Interviewer: A tyrosine on one strand of our target, the UPF0235 protein H7Z11_02255 from Leptolyngbyaceae, touches several binder side chains at once.

The target is MSILSVKVKPNARQQAMLYEDDGSLTVQLKASPVDGKANQELIQLLAEAFDVPKASVRIKTGSASKLKRIEIDR

The starting nanobody, numbered sequentially, is QVQLVESGGRLVQTGGSLRLSCAASGDTSSIFITGWFRQAPGKEREFVAAIFSKGDHSFYADSVAGRFTISRDNAKNTVALQMNSLKPEDTAIYYCAAMRLPRDSSLSAYWGQGTQVTVSS

Here is the predicted structure of the unmutated complex.
């Protein structure tokens, strides 16, 4: 079980992973935040980054906000 | 912990090419992403490119897409940035950066010391 906090910037022209000086992670996503589309893109990217099924990646808090706590079952 | 060492920065002419390399050492097994950032004088540091440690997914800033290519060699723990069609606005200190997420631990980021790229007109 791994836990991380990410900041999300939806509606971006390009995906990006921005490493902040304080050790936090900001993820730029192309999808809009509407109807959970940005959340779906985030789950897909993290599943790929850690080589796990999408079902192993869960947004535990912050589903409707830019600041999200993510659990990764691994 | 993790040490990152960049190499390859130098002076090149507009339109030229340059290859940067980033070597990782130490506790590298939980690195999941490695990438490049750059900072020009008087500007904020900006994202350039990144690649996942597993699979083939890579990311590029708009300003470099189609000109720069990021790649990795997992056997050597290196990540490279091939920079083609260089412009004066690519002049910056280029930093390698990686993020680690070990099992049952918190996210951490590691940064290299930087390598200077200068593109003359």
């Amino acid at each position: 079980m791994s836990i991380l906090s990410v900041k999300v910037k939806p509606n971006a022209r390009q995906q990006a992973m921005l490493y902040e000086d304080d050790g936090s992670l900001t993820v730029q996503l192309k999808a809009s935040p509407v109807d959970g589309k940005a959340n779906q893109e985030l789950i897909q990217l993290l599943a790929e980054a850690f080589d796990v099924p999408k079902a192993s990646v869960r947004i535990k808090t912050g589903s409707a906000s830019k600041l999200k706590r993510i659990e990764i079952d691994r | 912990q993790v040490q990152l060492v960049e190499s390859g920065g130098r002076l090149v002419q507009t339109g030229g090419s340059l290859r940067l390399s980033c070597a990782a050492s130490g506790d590298t097994s939980s690195i999941f992403i490695t990438g490049w950032f750059r900072q020009a004088p008087g500007k904020e540091r900006e994202f350039v490119a990144a690649i996942f440690s597993k699979g083939d997914h890579s990311f590029y800033a708009d300003s470099v897409a189609g000109r720069f290519t990021i790649s990795r060699d997992n056997a050597k723990n290196t990540v490279a940035l091939q920079m083609n069609s260089l412009k004066p606005e690519d002049t910056a200190i280029y930093y390698c950066a990686a993020m680690r997420l070990p099992r049952d631990s918190s996210l951490s980021a590691y940064w290299g010391q930087g390598t200077q790229v200068t593109v003359s007109s």

What surrounds that tyrosine?

Designer: Target Y19 lies among greasy strand residues, including L4, M17 and L25, with helix residues L45 to F50 completing the site. Every structure and binding effect here is computed, however plausible, and none is measured.

Interviewer: The first step is R103->K in CDR3. The arginine hydrogen-bonds to the backbone of target R74. What happens?

Designer: The ranking is essentially unchanged, so the starting design remains our template. Lysine rests against R74 without that bond and keeps the positive charge, apparently an even trade.

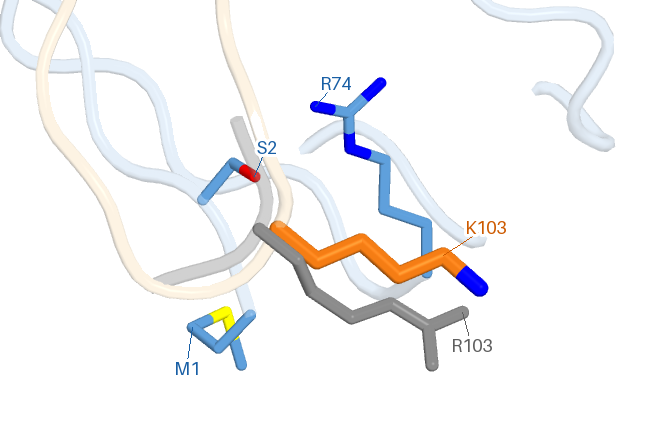
R103->K near target M1, S2 and R74, with the old side chain gray, the new one orange and the target blue. Dashes in these pictures mark polar contacts in a single prediction; the discussion ignores those that don't recur across predictions.

Interviewer: What about L107->Y, also in CDR3, where leucine rests on target L25?

Designer: It ranks far worse. Tyrosine reaches target L4, G23, S24 and L25, with backbone hydrogen bonds to G23 and L25, while binder D62 loses its packing against target R13. The ring may shift the whole nanobody, despite the added contacts.

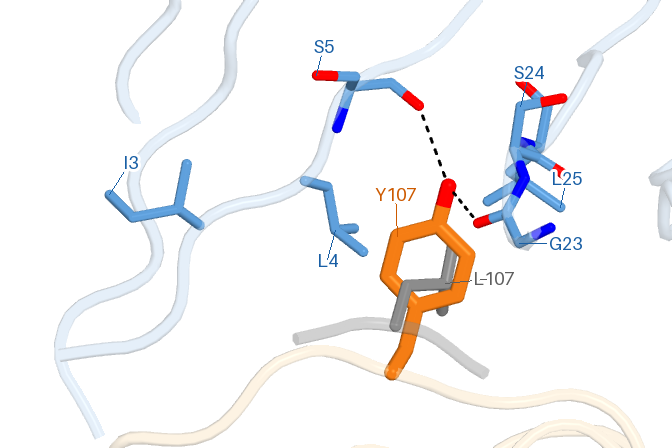
L107->Y with target L4, G23, S24 and L25.

Interviewer: Next is F32->I + H57->R. In CDR1, F32 touches target F50; in CDR2, H57 hydrogen-bonds to target Q15 and E48.

Designer: Predicted binding is much weaker. Isoleucine still touches F50, and arginine keeps the Q15 bond and forms a salt bridge with E48. Those contacts don't explain the drop, and either mutation could be responsible.

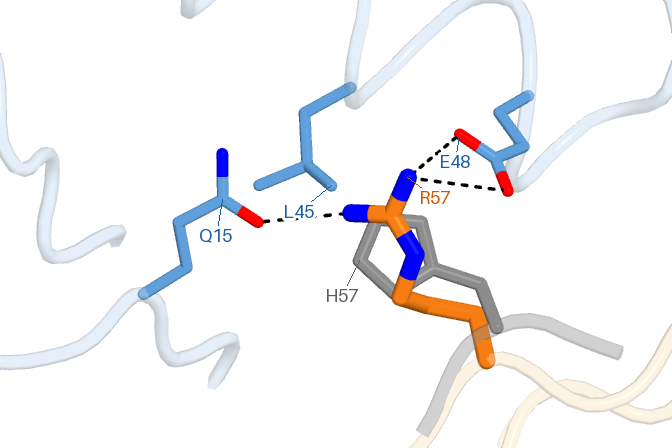
H57->R with target Q15, L45 and E48.

Interviewer: And A97->V + A109->Y, in CDR3? A97 touches target Y19, while A109 has no lasting contact.

Designer: The predicted effect is negative. The new tyrosine meets target Y19 and G23, but valine loses Y19, and binder F47 and L107 lose target A16 and L25. Added bulk may reseat the nanobody.

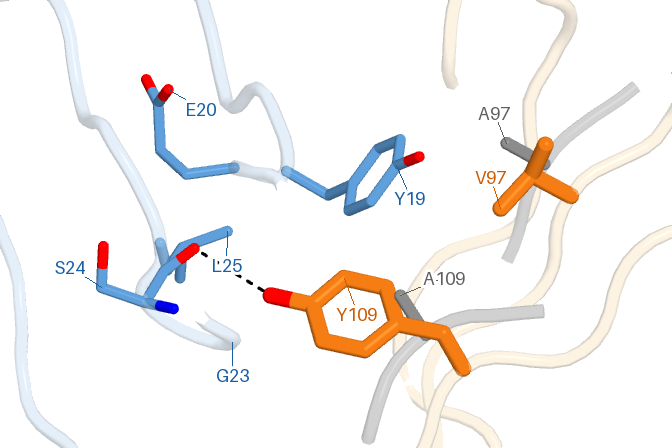
A97->V + A109->Y with target Y19, G23 and L25.

Interviewer: M99->F + L107->I changes two CDR3 residues that touch target L25, with M99 also on Y19.

Designer: That pair ranks far worse, and the nanobody can't be placed reliably. A rigid ring and a branch near the backbone may fit less easily than methionine and leucine.

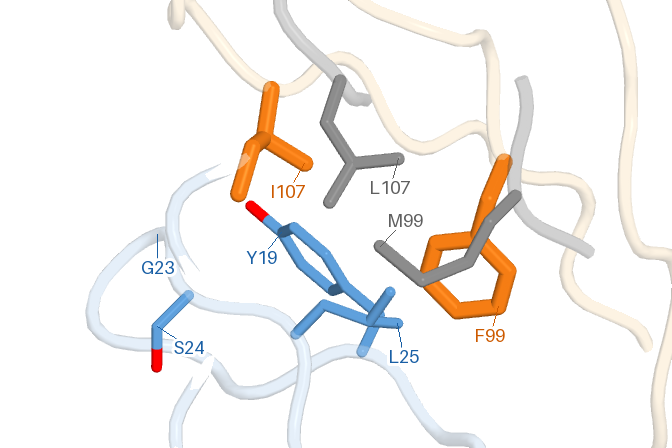
M99->F + L107->I with target Y19 and L25.

Interviewer: What of L101->N + L107->Q? In CDR3, L101 touches target S2, L4 and F50 and makes a backbone hydrogen bond with R74; L107 touches L25.

Designer: The predicted effect is strongly negative, leaving the binding geometry uncertain. Burying two polar amides against greasy side chains probably costs them their water with little in return.

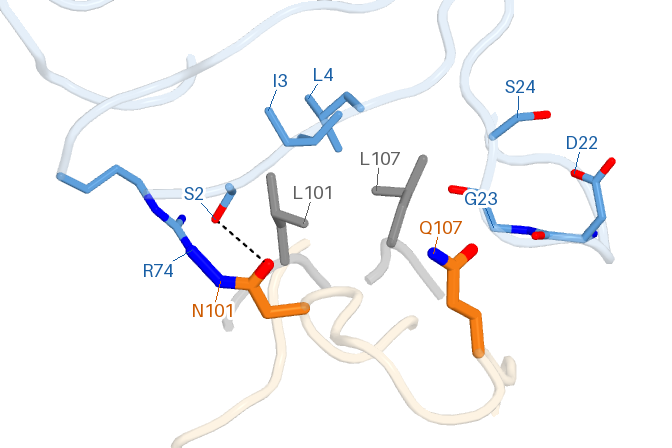
L101->N + L107->Q with target S2, L4 and R74.

Interviewer: Then comes G35->V + F52->I. G35 in CDR1 grazes target Y19, and F52 in CDR2 lies against M17, L45, E48 and A49.

Designer: Much weaker predicted binding, with no trustworthy arrangement of the chains. Isoleucine may not bridge strand and helix as the ring does, or valine may crowd Y19.

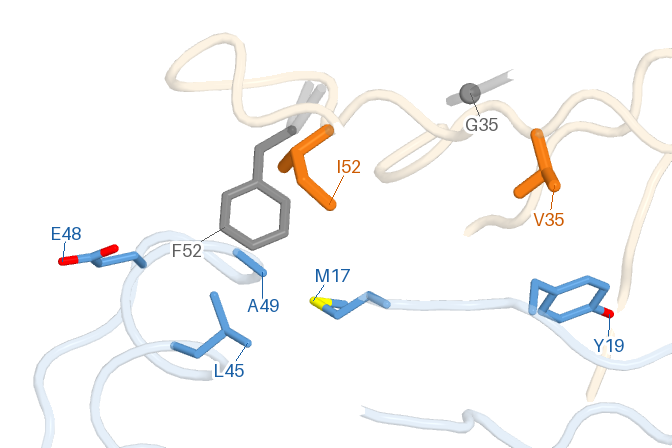
G35->V + F52->I with target M17, Y19, L45, E48 and A49.

Interviewer: How does L107->W fare, replacing the leucine on target L25?

Designer: It ranks far worse. Tryptophan spreads over target L4, Y19, G23 and S24 but loses L25, and binder R103 ends up near the like-charged target R74. As with tyrosine, a large ring may displace the loop.

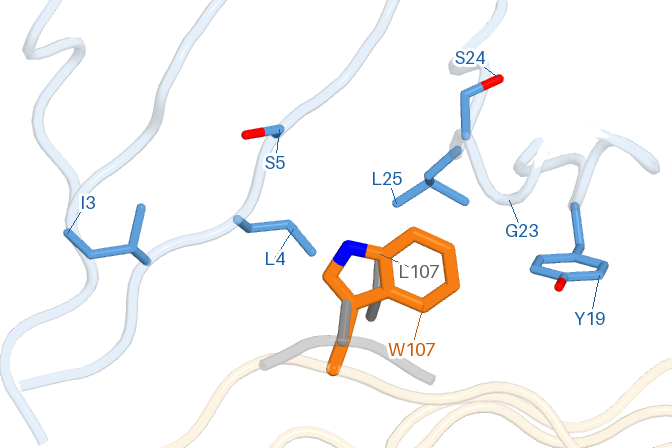
L107->W with target L4, Y19, G23, S24 and L25.

Interviewer: Take I33->N in CDR1, where isoleucine contacts target M17 and Y19.

Designer: Predicted binding is stronger, and this becomes the template. Asparagine only brushes M17, but binder M99 gains target M17, H57 gains L45 and L107 gains L4. Binder R45 loses its salt bridge to target D21, and F47 loses A16. Removing the branched isoleucine may let neighbours settle closer.

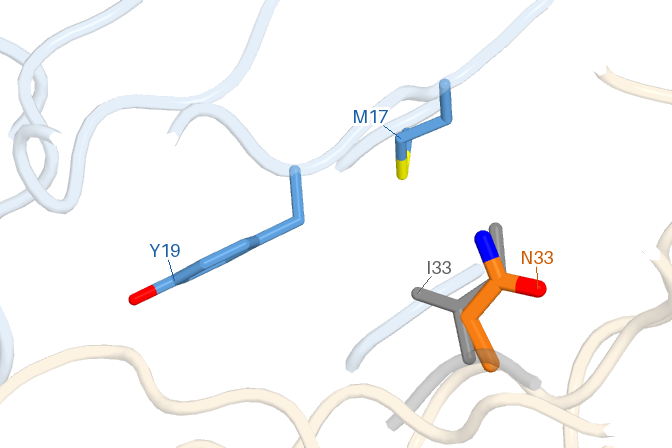
I33->N with target M17 and Y19.

Interviewer: On that template, what about L101->E + S108->W? L101 sits against target S2, L4 and F50, and S108 in CDR3 skims Y19.

Designer: The predicted effect is heavily negative, and no dependable complex emerges. Burying a charge beside L4 and F50 is probably costly, though the tryptophan could also clash.

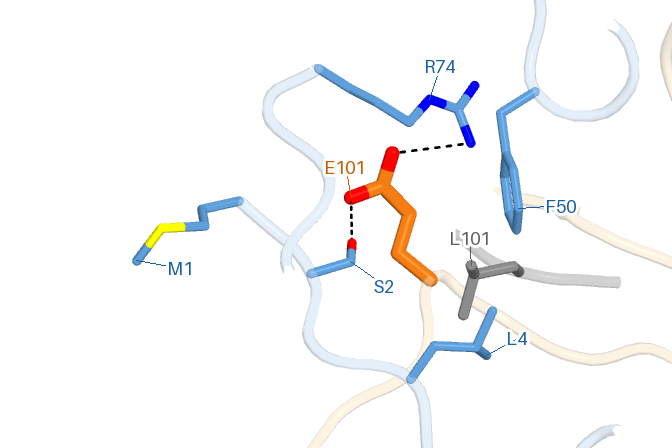
L101->E with target S2, L4, F50 and R74.

Interviewer: Consider F52->L + L107->T. F52 spans target M17 and the helix, and L107 now touches L4, Y19 and L25.

Designer: This ranks far worse, with the nanobody's position unresolved. Both replacements are smaller and could leave hydrophobic patches underfilled.

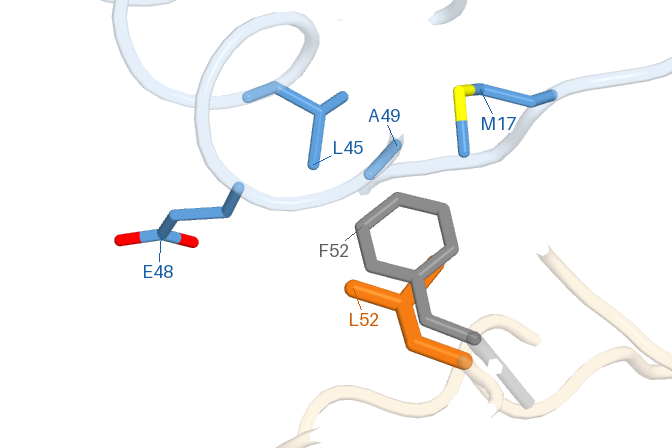
F52->L with target M17, L45, E48 and A49.

Interviewer: And D104->Y + L107->F? D104 in CDR3 only grazes target M1, while L107 covers L4, Y19 and L25.

Designer: Predicted binding is far weaker, without a credible placement. That fits the trouble with other rings at 107, though the tyrosine may contribute.

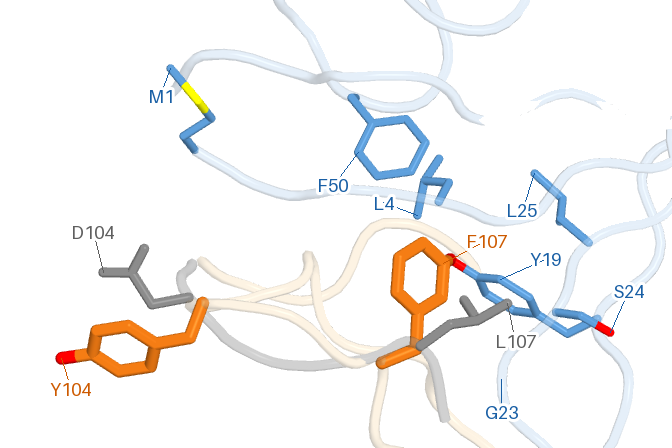
D104->Y + L107->F with target M1, L4, Y19 and L25.

Interviewer: What happens with F59->Q + L101->F? F59 in CDR2 covers target Q15, A16 and L45, and L101 meets S2, L4 and F50.

Designer: It ranks much worse, and how the chains meet is unclear. Glutamine gives up a broad nonpolar face, and phenylalanine may crowd position 101.

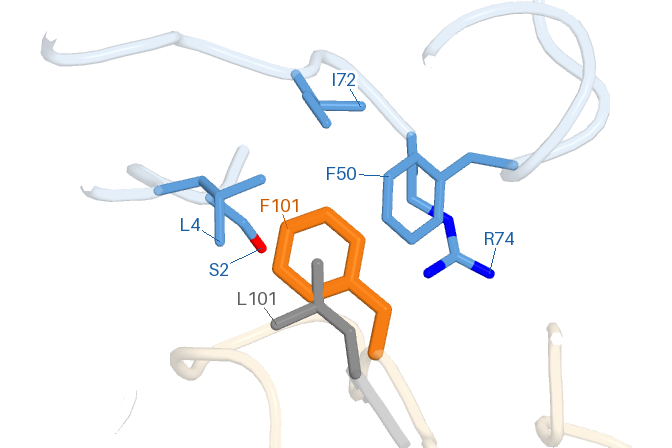
L101->F with target S2, L4, F50, I72 and R74.

Interviewer: Now L101->F + D104->L, replacing that same leucine and the aspartate that brushes target M1.

Designer: The predicted effect is strongly negative. Phenylalanine keeps leucine's contacts and adds target I72, while L104 only skims M1 and S2. Binder M99 loses target M17 and L25, so the pair may pull CDR3 away from the strands.

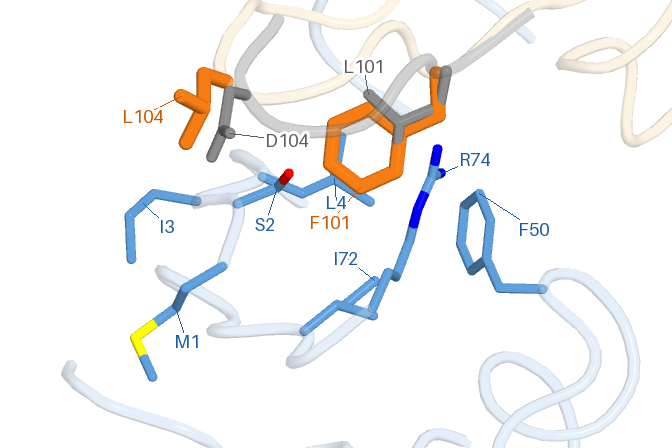
L101->F + D104->L with target M1, S2, L4, F50 and I72.

Interviewer: What about N33->H + R103->Q? N33 lightly touches target M17, and R103 currently leans on target R74.

Designer: The pair ranks better and becomes the template. Histidine packs against M17, while glutamine touches R74 and hydrogen-bonds to its backbone. Fuller contact with M17 may help, as may removing a positive charge beside R74.

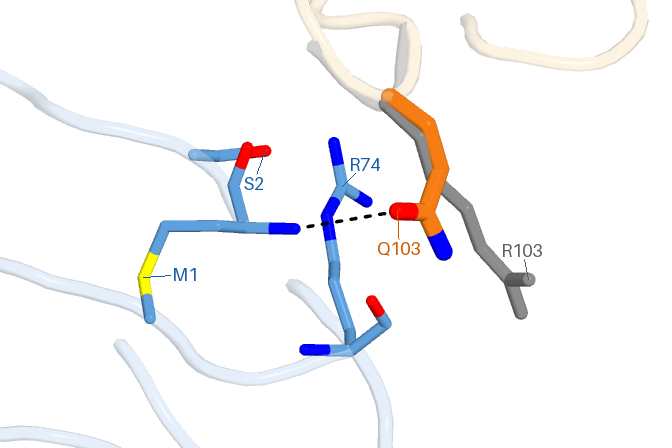
R103->Q with target M1, S2 and R74.

Interviewer: And H33->N, exchanging the histidine on target M17 while binder Q103 stays?

Designer: Predicted binding is weaker, so the template keeps histidine. Asparagine again makes only glancing contact with M17. This isolates a benefit from histidine, plausibly a flat ring that covers M17 without isoleucine's branching. Glutamine's own contribution remains uncertain.

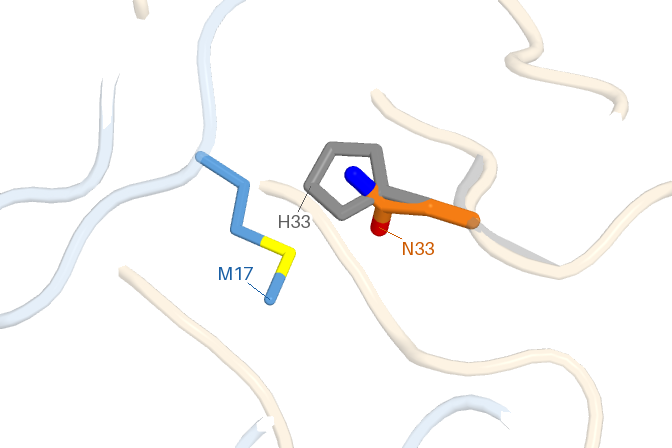
H33->N with target M17.

Interviewer: Which design comes out best overall?

Designer: The one carrying I33->H + R103->Q, which ranks far better than the start and has a confidently modelled interface.

Its sequence is QVQLVESGGRLVQTGGSLRLSCAASGDTSSIFHTGWFRQAPGKEREFVAAIFSKGDHSFYADSVAGRFTISRDNAKNTVALQMNSLKPEDTAIYYCAAMRLPQDSSLSAYWGQGTQVTVSS

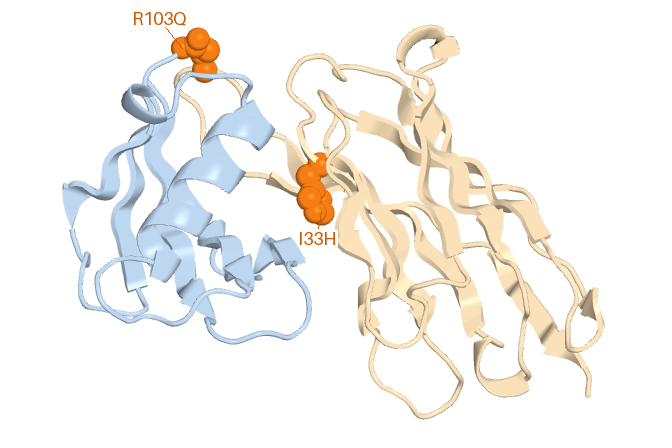
The final complex, with the target pale blue, the binder pale orange and side chains that differ from the start as orange spheres.

Interviewer: So what does this target want from a binder?

Designer: The predictions favor closely fitted hydrophobic coverage. Binder M99 lies across target M17, Y19 and L25, with leucines at 101, against L4 and F50, and at 107, against L4, Y19 and L25. Binder F32, F52 and F59 cover the helix, while framework F37 and F47 meet target L18. Histidine at 33 suits target M17.

Polar groups complete the interface: binder H57 bonds to target Q15 and E48, D62 pairs with R13, and neutral Q103 bonds to the backbone of R74.

The predictions argue most directly against large rings at 107. Replacing L101, shrinking F52 or making F59 polar also looks unfavorable, though those mutations appear only in pairs. Avoid adding bulk just for more contacts, since it can cost the packing already there.